Student: The target is a bacterial acyl carrier protein: MDVLETVKEIIAEELMLDEDEVTAEATFDDLGADSLDIVEIVMAFEDEFDVEIPDEDAEEIQTVQDAVDYINDLL

The starting antibody Fv, numbered sequentially along each chain, is: VH: QVQLVQSGSELKKPGASVKVSCKASGYTFTDYAMNWVRQAPGQGLEWMGWINTDTGEPTYAQGFTGRFVFSLDTSVSTAYLQISSLKAEDTAVYYCARGGNLKLPRLYGRIPFGVWGQGTTVTVSS VL: DIQMTQSPSTLSASVGDRVTITCRASQSIDRLLAWYQQKPGKAPKLLIYKASNLLSGVPSRFSGSGSGTEFTLTISSLQPDDFATYYCQQYNGYPVTFGQGTKLEIK

In silico complex, binder last:
């Protein structure tokens, strides 16, 4: 499983974006996500990767790459 | 550019069959669910079900489990809706609409329809 | 199955009016609600997803709100191009269901 590709696909589906618009350096704010979007994106990460992401850790995730790094550390 | 192009309008007699095509372009056809939606004259939108474009497995909404068959030809990125034993009440516009990304098994059923075909009018008349 | 009920069924309004269309779900769908616009002879067009998120290219006079069971679509200053039929859709898993539609007519 390519974690970067899967993270990008999840974000693209949740925000109705093309995958090309979701770069590793982008912040969720750059992508137009509000606080509810971010909660739902994190829940989608938990479901798709079968992991748990505590709220306090989720607050530290600012970029697409941050999410990839965090998930890679759990797997 | 992501696009769904449907076959042209059909005029049929009761008891005949029709096969509506929906050709996809601009994306990997087998990566996304395909939905079918019916709209009878002057009526609202009615979800008919979907087909898994990767496996070919159809799922039919309640009320569409008989005369309606979803199928695919992945070699030409095309989904089909076949209606047999046509009745007057089958007169409607039939739409295909792209669903969620099948590579995301927990998310694909929770995606709205961002891409629609132009619709195919099927008229069933004596 | 989740039933979606729109109100009103028909709404007459003038250019420049603020209009609101309501959609109610028979059970909670969180915010997994979409709004579509449909003009005669055309396919539906997705305007809003997740109750309040506008798709790119949708005019900012459109807005959506709500969560759980009650949702609204608002057009802040109605334009001639906005006369159409509007549908809500829940997509909190299969089966998806649509509201019955609201026809917005010029007065």
């Amino acid at each position: 499983m390519d974690v970067l590709e899967t993270v990008k696909e999840i974000i693209a589906e949740e925000l109705m974006l093309d995958e090309d618009e979701v770069t590793a350096e982008a912040t969720f704010d750059d992508l137009g996500a509000d606080s509810l979007d971010i909660v739902e994106i994190v829940m989608a990460f938990e479901d798709e990767f079968d992991v748990e992401i505590p709220d306090e850790d989720a607050e530290e995730i600012q970029t697409v790459q941050d999410a990839v790094d965090y998930i890679n550390d759990l797997l | 550019q992501v696009q769904l192009v449907q076959s042209g309008s059909e005029l049929k007699k009761p008891g005949a069959s029709v096969k509506v095509s929906c050709k996809a372009s601009g994306y990997t056809f087998t990566d996304y669910a395909m939905n079918w939606v019916r709209q009878a004259p002057g009526q609202g939108l009615e979800w008919m079900g979907w087909i898994n474009t990767d496996t070919g497995e159809p799922t039919y909404a309640q009320g569409f489990t008989g005369r309606f068959v979803f199928s695919l030809d992945t070699s030409v990125s095309t989904a089909y809706l076949q209606i047999s034993s046509l009745k007057a009440e089958d007169t409607a516009v039939y739409y295909c609409a792209r669903g969620g990304n099948l590579k995301l098994p927990r998310l694909y059923g929770r995606i709205p329809f961002g891409v629609w075909g132009q619709g195919t009018t099927v008229t069933v008349s004596s | 199955d989740i039933q979606m009920t729109q109100s009103p069924s028909t709404l007459s309004a003038s250019v420049g009016d603020r209009v609101t269309i309501t959609c109610r779900a028979s059970q909670s769908i969180d915010r997994l609600l979409a709004w579509y616009q449909q003009k005669p002879g055309k396919a539906p067009k997705l305007l809003i997803y997740k109750a309040s998120n506008l798709l790119s290219g949708v005019p900012s006079r459109f807005s959506g709100s709500g969560s759980g069971t009650e949702f609204t679509l608002t057009i802040s200053s109605l334009q001639p191009d906005d006369f159409a039929t509007y549908y809500c859709q829940q997509y909190n898993g299969y089966p998806v269901t649509f509201g019955q539609g609201t026809k917005l007519e010029i007065k």

How does it sit?

Tutor: All structures and binding outcomes here are computer predictions, not assay measurements. The heavy CDR-H3 loop lies against an acidic, largely helical face, with heavy L104 touching target E9, I10, E13 and E48. Light R31 and K50 form salt bridges nearby, while light Y49 and heavy P112 meet M16 in a target loop.

Student: What happens in the trial of light R31K and Y49N?

Tutor: It underperforms the start, our reference, by a wide margin in silico. Light R31, in CDR-L1, pairs with target D37 and E40, and framework Y49 covers target L15 and M16. Lysine keeps the charge, whereas asparagine gives up the ring. The variant cannot be placed reliably, so its contacts are unknown.

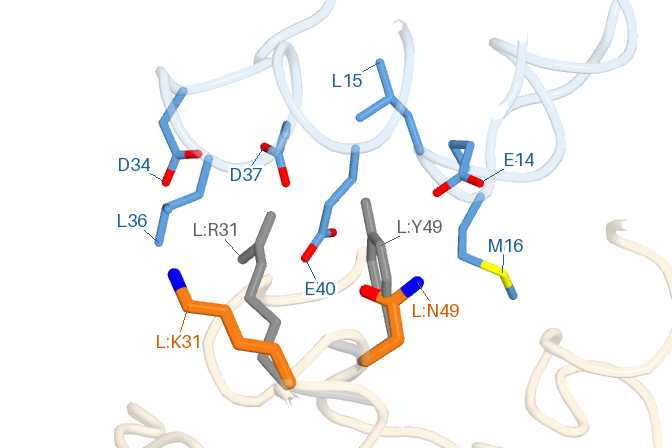
Light Y49N and R31K are overlaid on the reference pose near target L15, M16, D37 and E40, with old side chains gray, new ones orange and target residues blue. Throughout, dashed lines are the polar contacts of just the one model drawn; the text follows the consensus of the predictions, so the two can differ.

Student: And heavy N101P and R106E with light Y49F?

Tutor: That is a much poorer predicted binder, with no dependable placement. Proline could restrict the backbone where heavy N101 hydrogen-bonds to target E13. Glutamate may be repelled where heavy R106 meets target D47 and E48. Phenylalanine drops light Y49's hydroxyl. Their effects cannot be separated.

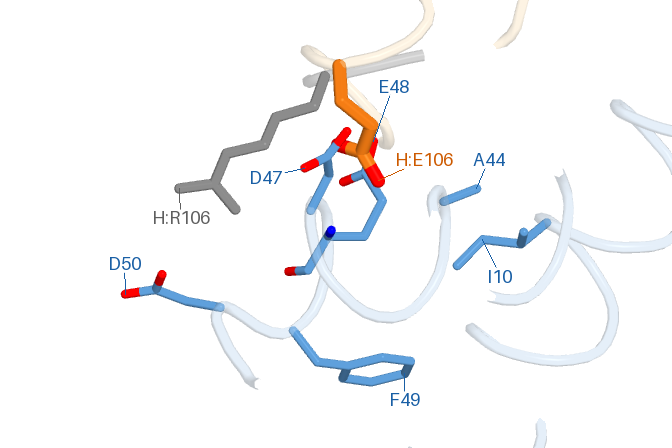
Heavy R106E is overlaid on the reference pose beside target D47 and E48.

Student: How about heavy R106Y with light K50H?

Tutor: The pair is predicted to be very harmful, and its position on the target is again uncertain. In the reference, light K50 in CDR-L2 pairs with target E14 and E40. Both swaps give up a positive charge facing acids, a plausible cause.

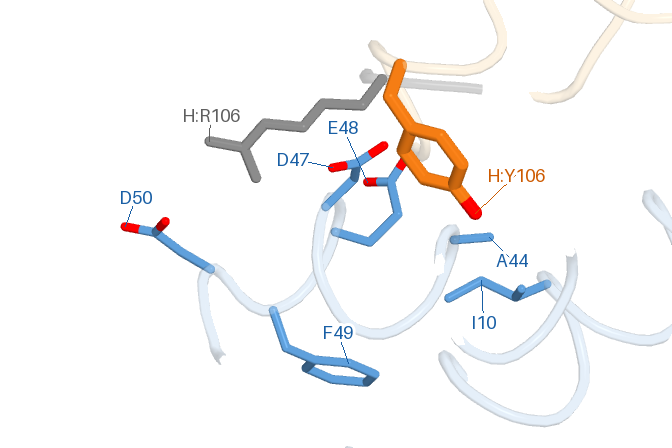
Heavy R106Y is overlaid on the reference pose near target A44, D47 and E48.

Student: What do heavy N101K, L102P and P105K do?

Tutor: They greatly outperform the start in silico and become the reference. Heavy K101 keeps the backbone hydrogen bond to target E13 and adds salt bridges to E9 and E19. Where heavy P105 only grazed target E48, lysine rests against it and hydrogen-bonds to it and to D47's backbone. Heavy R106 now lies along target M43 and A44. Heavy 102 has no lasting contact either way. Added positive charge probably suits this surface, though no swap is isolated.

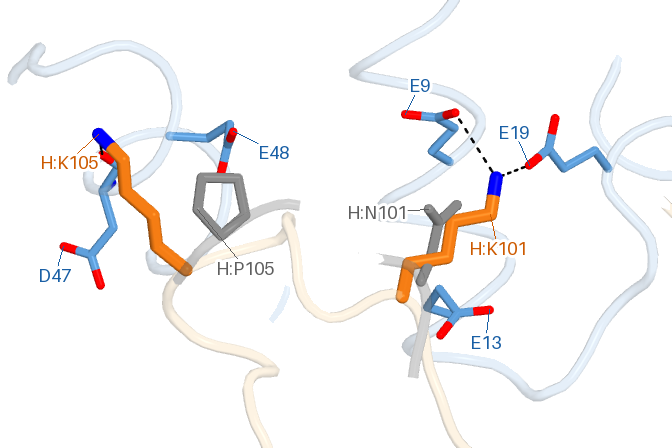
Heavy N101K and P105K are shown with target E9, E13, E19, D47 and E48.

Student: What about heavy K101R, R106G and L107F?

Tutor: These make a far poorer predicted binder. Heavy R101 pairs with target E13 and E19 instead of E9 and E19. Glycine surrenders heavy R106's contacts, including a salt bridge to target D47. Heavy L107 lay against target E13 and E14, but phenylalanine only brushes E13. The loop seems to lose grip in several places.

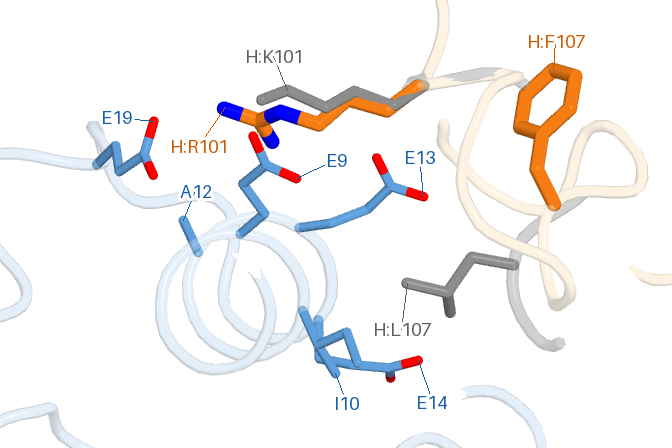
Heavy K101R and L107F appear with target E9, E13, E14 and E19.

Student: How does the trial of heavy G100N, L104N and I111K fare?

Tutor: It underperforms badly in silico. Heavy 100 still only skims target E13, and heavy K111 adds a hydrogen bond to the backbone of E13, which isoleucine simply touched. But heavy N104 leaves target E9, I10 and E13 for A44, the antibody slides, and heavy K101 loses its salt bridges. Leucine may be a nonpolar anchor that asparagine cannot replace.

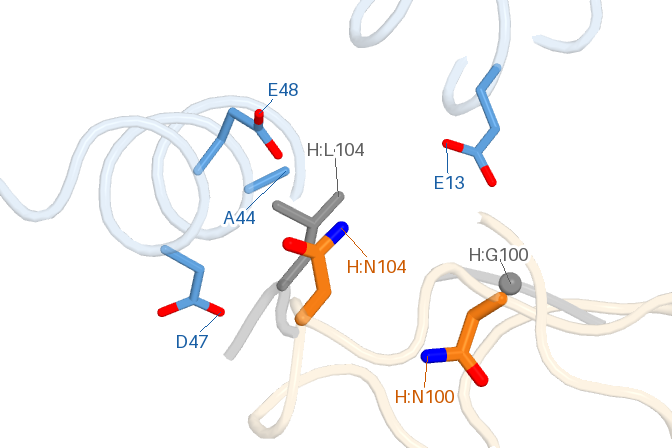
Heavy L104N and G100N are shown near target E13 and A44, with the old binder overlaid on the new pose.

Student: And heavy L107T with light N53H?

Tutor: This pair is predicted to be helpful and becomes the reference. Threonine keeps leucine's contact with target E14 and hydrogen-bonds to E13. In CDR-L2, light N53 had come to only graze target D37, whereas histidine sits against it and hydrogen-bonds. Both supply donors to acids, so either could contribute.

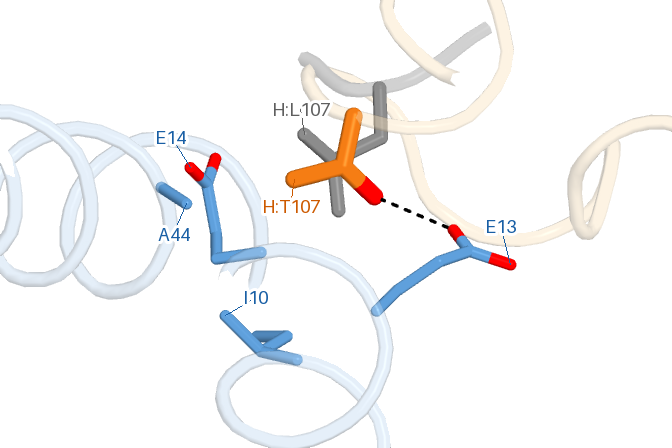
Heavy L107T is shown beside target E13 and E14.

Student: What comes of heavy K103Q and L104Y?

Tutor: The result is a poorer predicted binder. Neutral glutamine loses heavy K103's salt bridge to target E9. Tyrosine keeps leucine's contact with target I10 and hydrogen-bonds to E9, but trades E13 for E48. Heavy R106 also loses its salt bridge to target D47. The new hydrogen bond apparently does not make up for these losses.

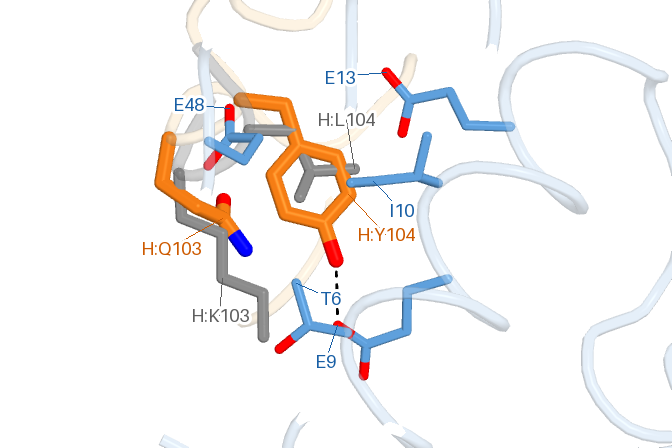
Heavy L104Y and K103Q appear with target E9, I10, E13 and E48.

Student: What about light Y49F and L55F?

Tutor: They outperform the reference in silico and are carried forward. Light F49 gives up tyrosine's hydrogen bond to the target L15 backbone but still covers L15 and M16. In CDR-L2, light F55 reaches target M16, which leucine did not steadily do, and light L46 joins in. Methionine's nonpolar side chain plausibly favors this enclosure. Y49F also appeared in an earlier losing combination, so a group's outcome need not describe each member.

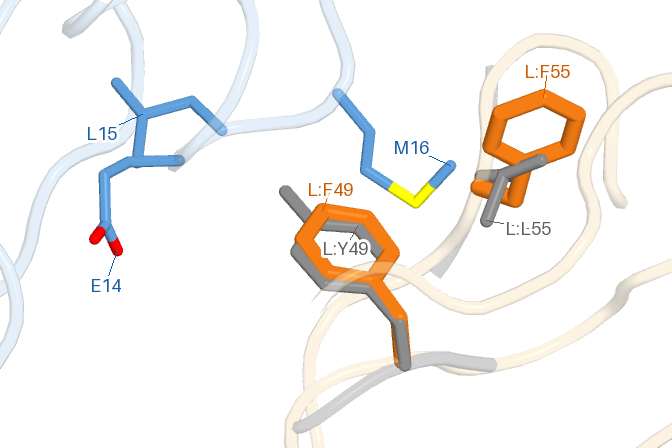
Light Y49F and L55F are shown by target L15 and M16.

Student: How do heavy G114D, light F49Y and light H53K fare?

Tutor: Together they are predicted to be very harmful. Light K53 replaces a hydrogen bond with salt bridges to target D34 and D37, and heavy D114 presses against target M16, which glycine only skimmed. Light Y49 keeps target M16 but loses L15, and heavy K103 parts from target E9. An acid beside the nonpolar patch may be costly, and extra salt bridges guarantee nothing.

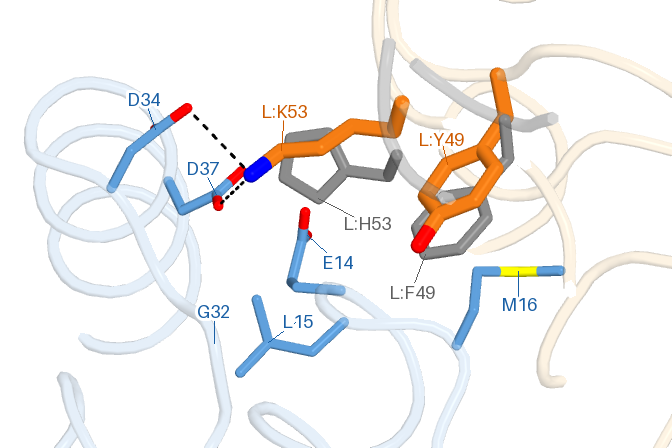
Light H53K and F49Y appear with target L15, M16, D34 and D37.

Student: And heavy P112S with light F49S?

Tutor: That variant is a much poorer predicted binder. Both original rings lie against target M16, while the serines hardly reach it. Contact with target L15 at light 49 disappears, and light L46 loses M16 too. Small polar side chains probably leave this patch uncovered.

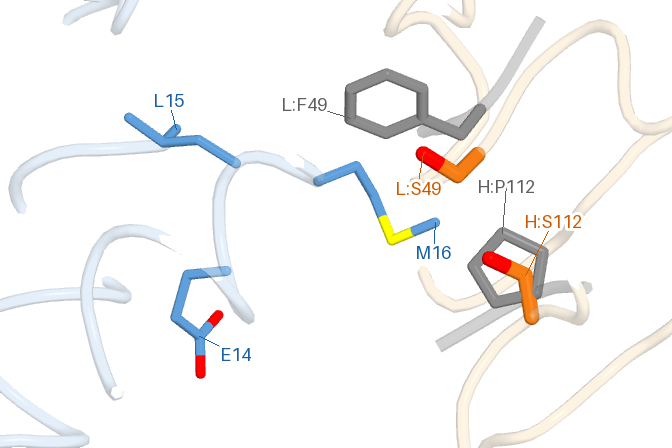
Light F49S and heavy P112S are shown near target L15 and M16.

Student: What does the trial of heavy G100L and light H53Y show?

Tutor: It underperforms severely in silico, with no trustworthy placement. Heavy G100 sits at the edge of target E13, and light H53 hydrogen-bonds to target D37. Both replacements are bulkier, but crowding is only a guess.

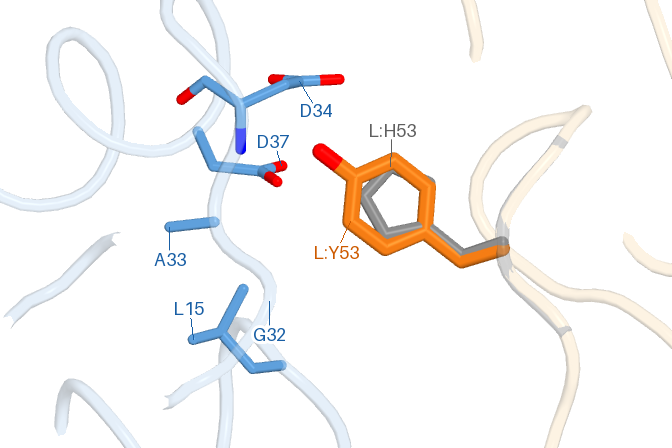
Light H53Y is overlaid on the reference pose near target D34 and D37.

Student: What about heavy K105R with light F49L and K50G?

Tutor: These are predicted to be strongly harmful. The antibody docks differently: heavy 105 moves from target E48 to E13, and light 49 from target L15 and M16 to L36 and V39. Glycine removes light K50's salt bridges to target E14, D37 and E40, which may have helped fix the orientation.

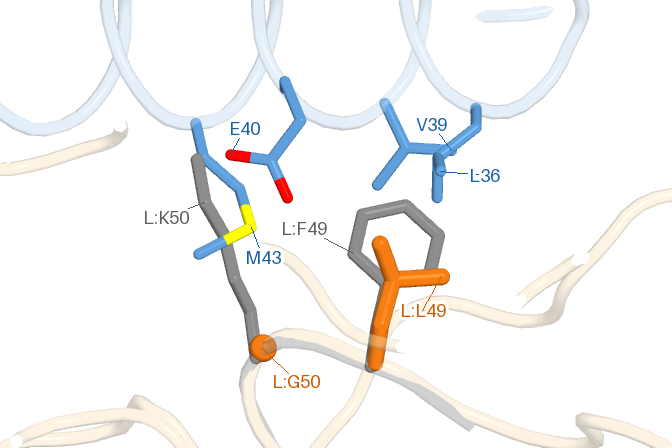
Light F49L and K50G are shown near target L36, V39, E40 and M43, with the old binder overlaid on the new pose.

Student: And heavy L104I with P112V?

Tutor: They give a far poorer predicted binder, in another orientation. Heavy I104 touches target E13 and E14, abandoning E9 and I10, and heavy V112 loses proline's hold on target M16. Both stay nonpolar but branch close to the backbone, so shape seems to matter too.

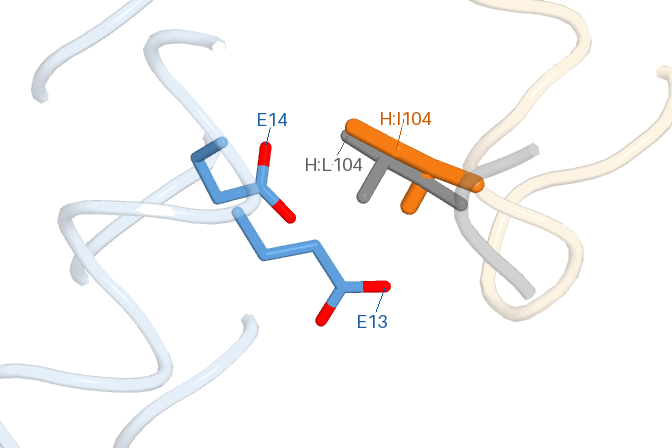
Heavy L104I is shown beside target E13 and E14, with the old binder overlaid on the new pose.

Student: How about heavy L104M and R106N with light F55V?

Tutor: The set underperforms heavily in silico. Methionine keeps leucine's contacts with target E9, I10 and E13, so the other swaps look more suspect. Heavy N106 trades the salt bridge with target D47 for a hydrogen bond to E14, and the smaller light V55 loses target M16. The antibody shifts, and heavy K103 and K105 lose their acidic partners.

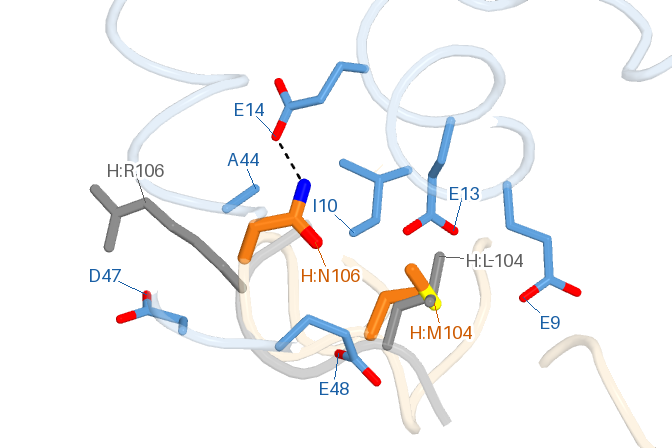
Heavy L104M and R106N appear with target E9, I10, E13, E14, A44 and D47.

Student: Which design is best overall?

Tutor: The one carrying heavy N101K, L102P, P105K and L107T with light Y49F, N53H and L55F. It is a far better predicted binder than the start, with a confidently modelled interface.

Its sequence is: VH: QVQLVQSGSELKKPGASVKVSCKASGYTFTDYAMNWVRQAPGQGLEWMGWINTDTGEPTYAQGFTGRFVFSLDTSVSTAYLQISSLKAEDTAVYYCARGGKPKLKRTYGRIPFGVWGQGTTVTVSS VL: DIQMTQSPSTLSASVGDRVTITCRASQSIDRLLAWYQQKPGKAPKLLIFKASHLFSGVPSRFSGSGSGTEFTLTISSLQPDDFATYYCQQYNGYPVTFGQGTKLEIK

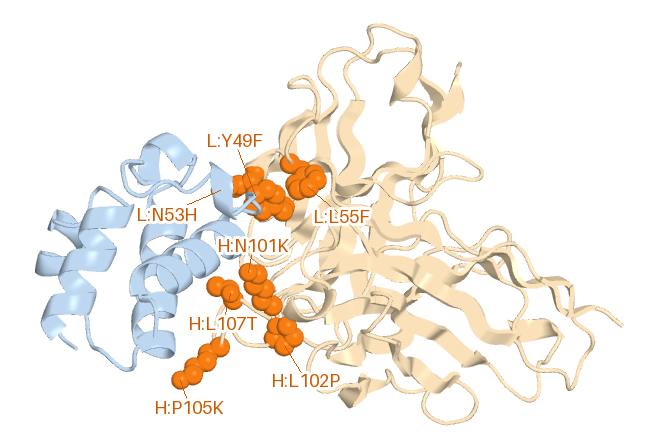
The final complex shows the target in pale blue, the binder in pale orange and side chains that differ from the start as orange spheres.

Student: What does this target want from a binder?

Tutor: The predictions favor positive side chains placed against its acids: heavy K101 and K103 at target E9, heavy K105 and R106 at target E48 and D47, and heavy R110 with light R31 and K50 around target E40. Hydrogen-bond donors suit heavy 107 and light 53, facing target E13 and D37. Nonpolar contacts complete the fit, with heavy L104 against target I10, and heavy P112 with light L46, F49 and F55 around target M16.

Since swaps came in groups, the cautions are tentative. The predictions favor keeping heavy R106 and light K50, leaving heavy G100 small, and avoiding new acids, small polar residues around target M16, or reshaping heavy L104 and P112.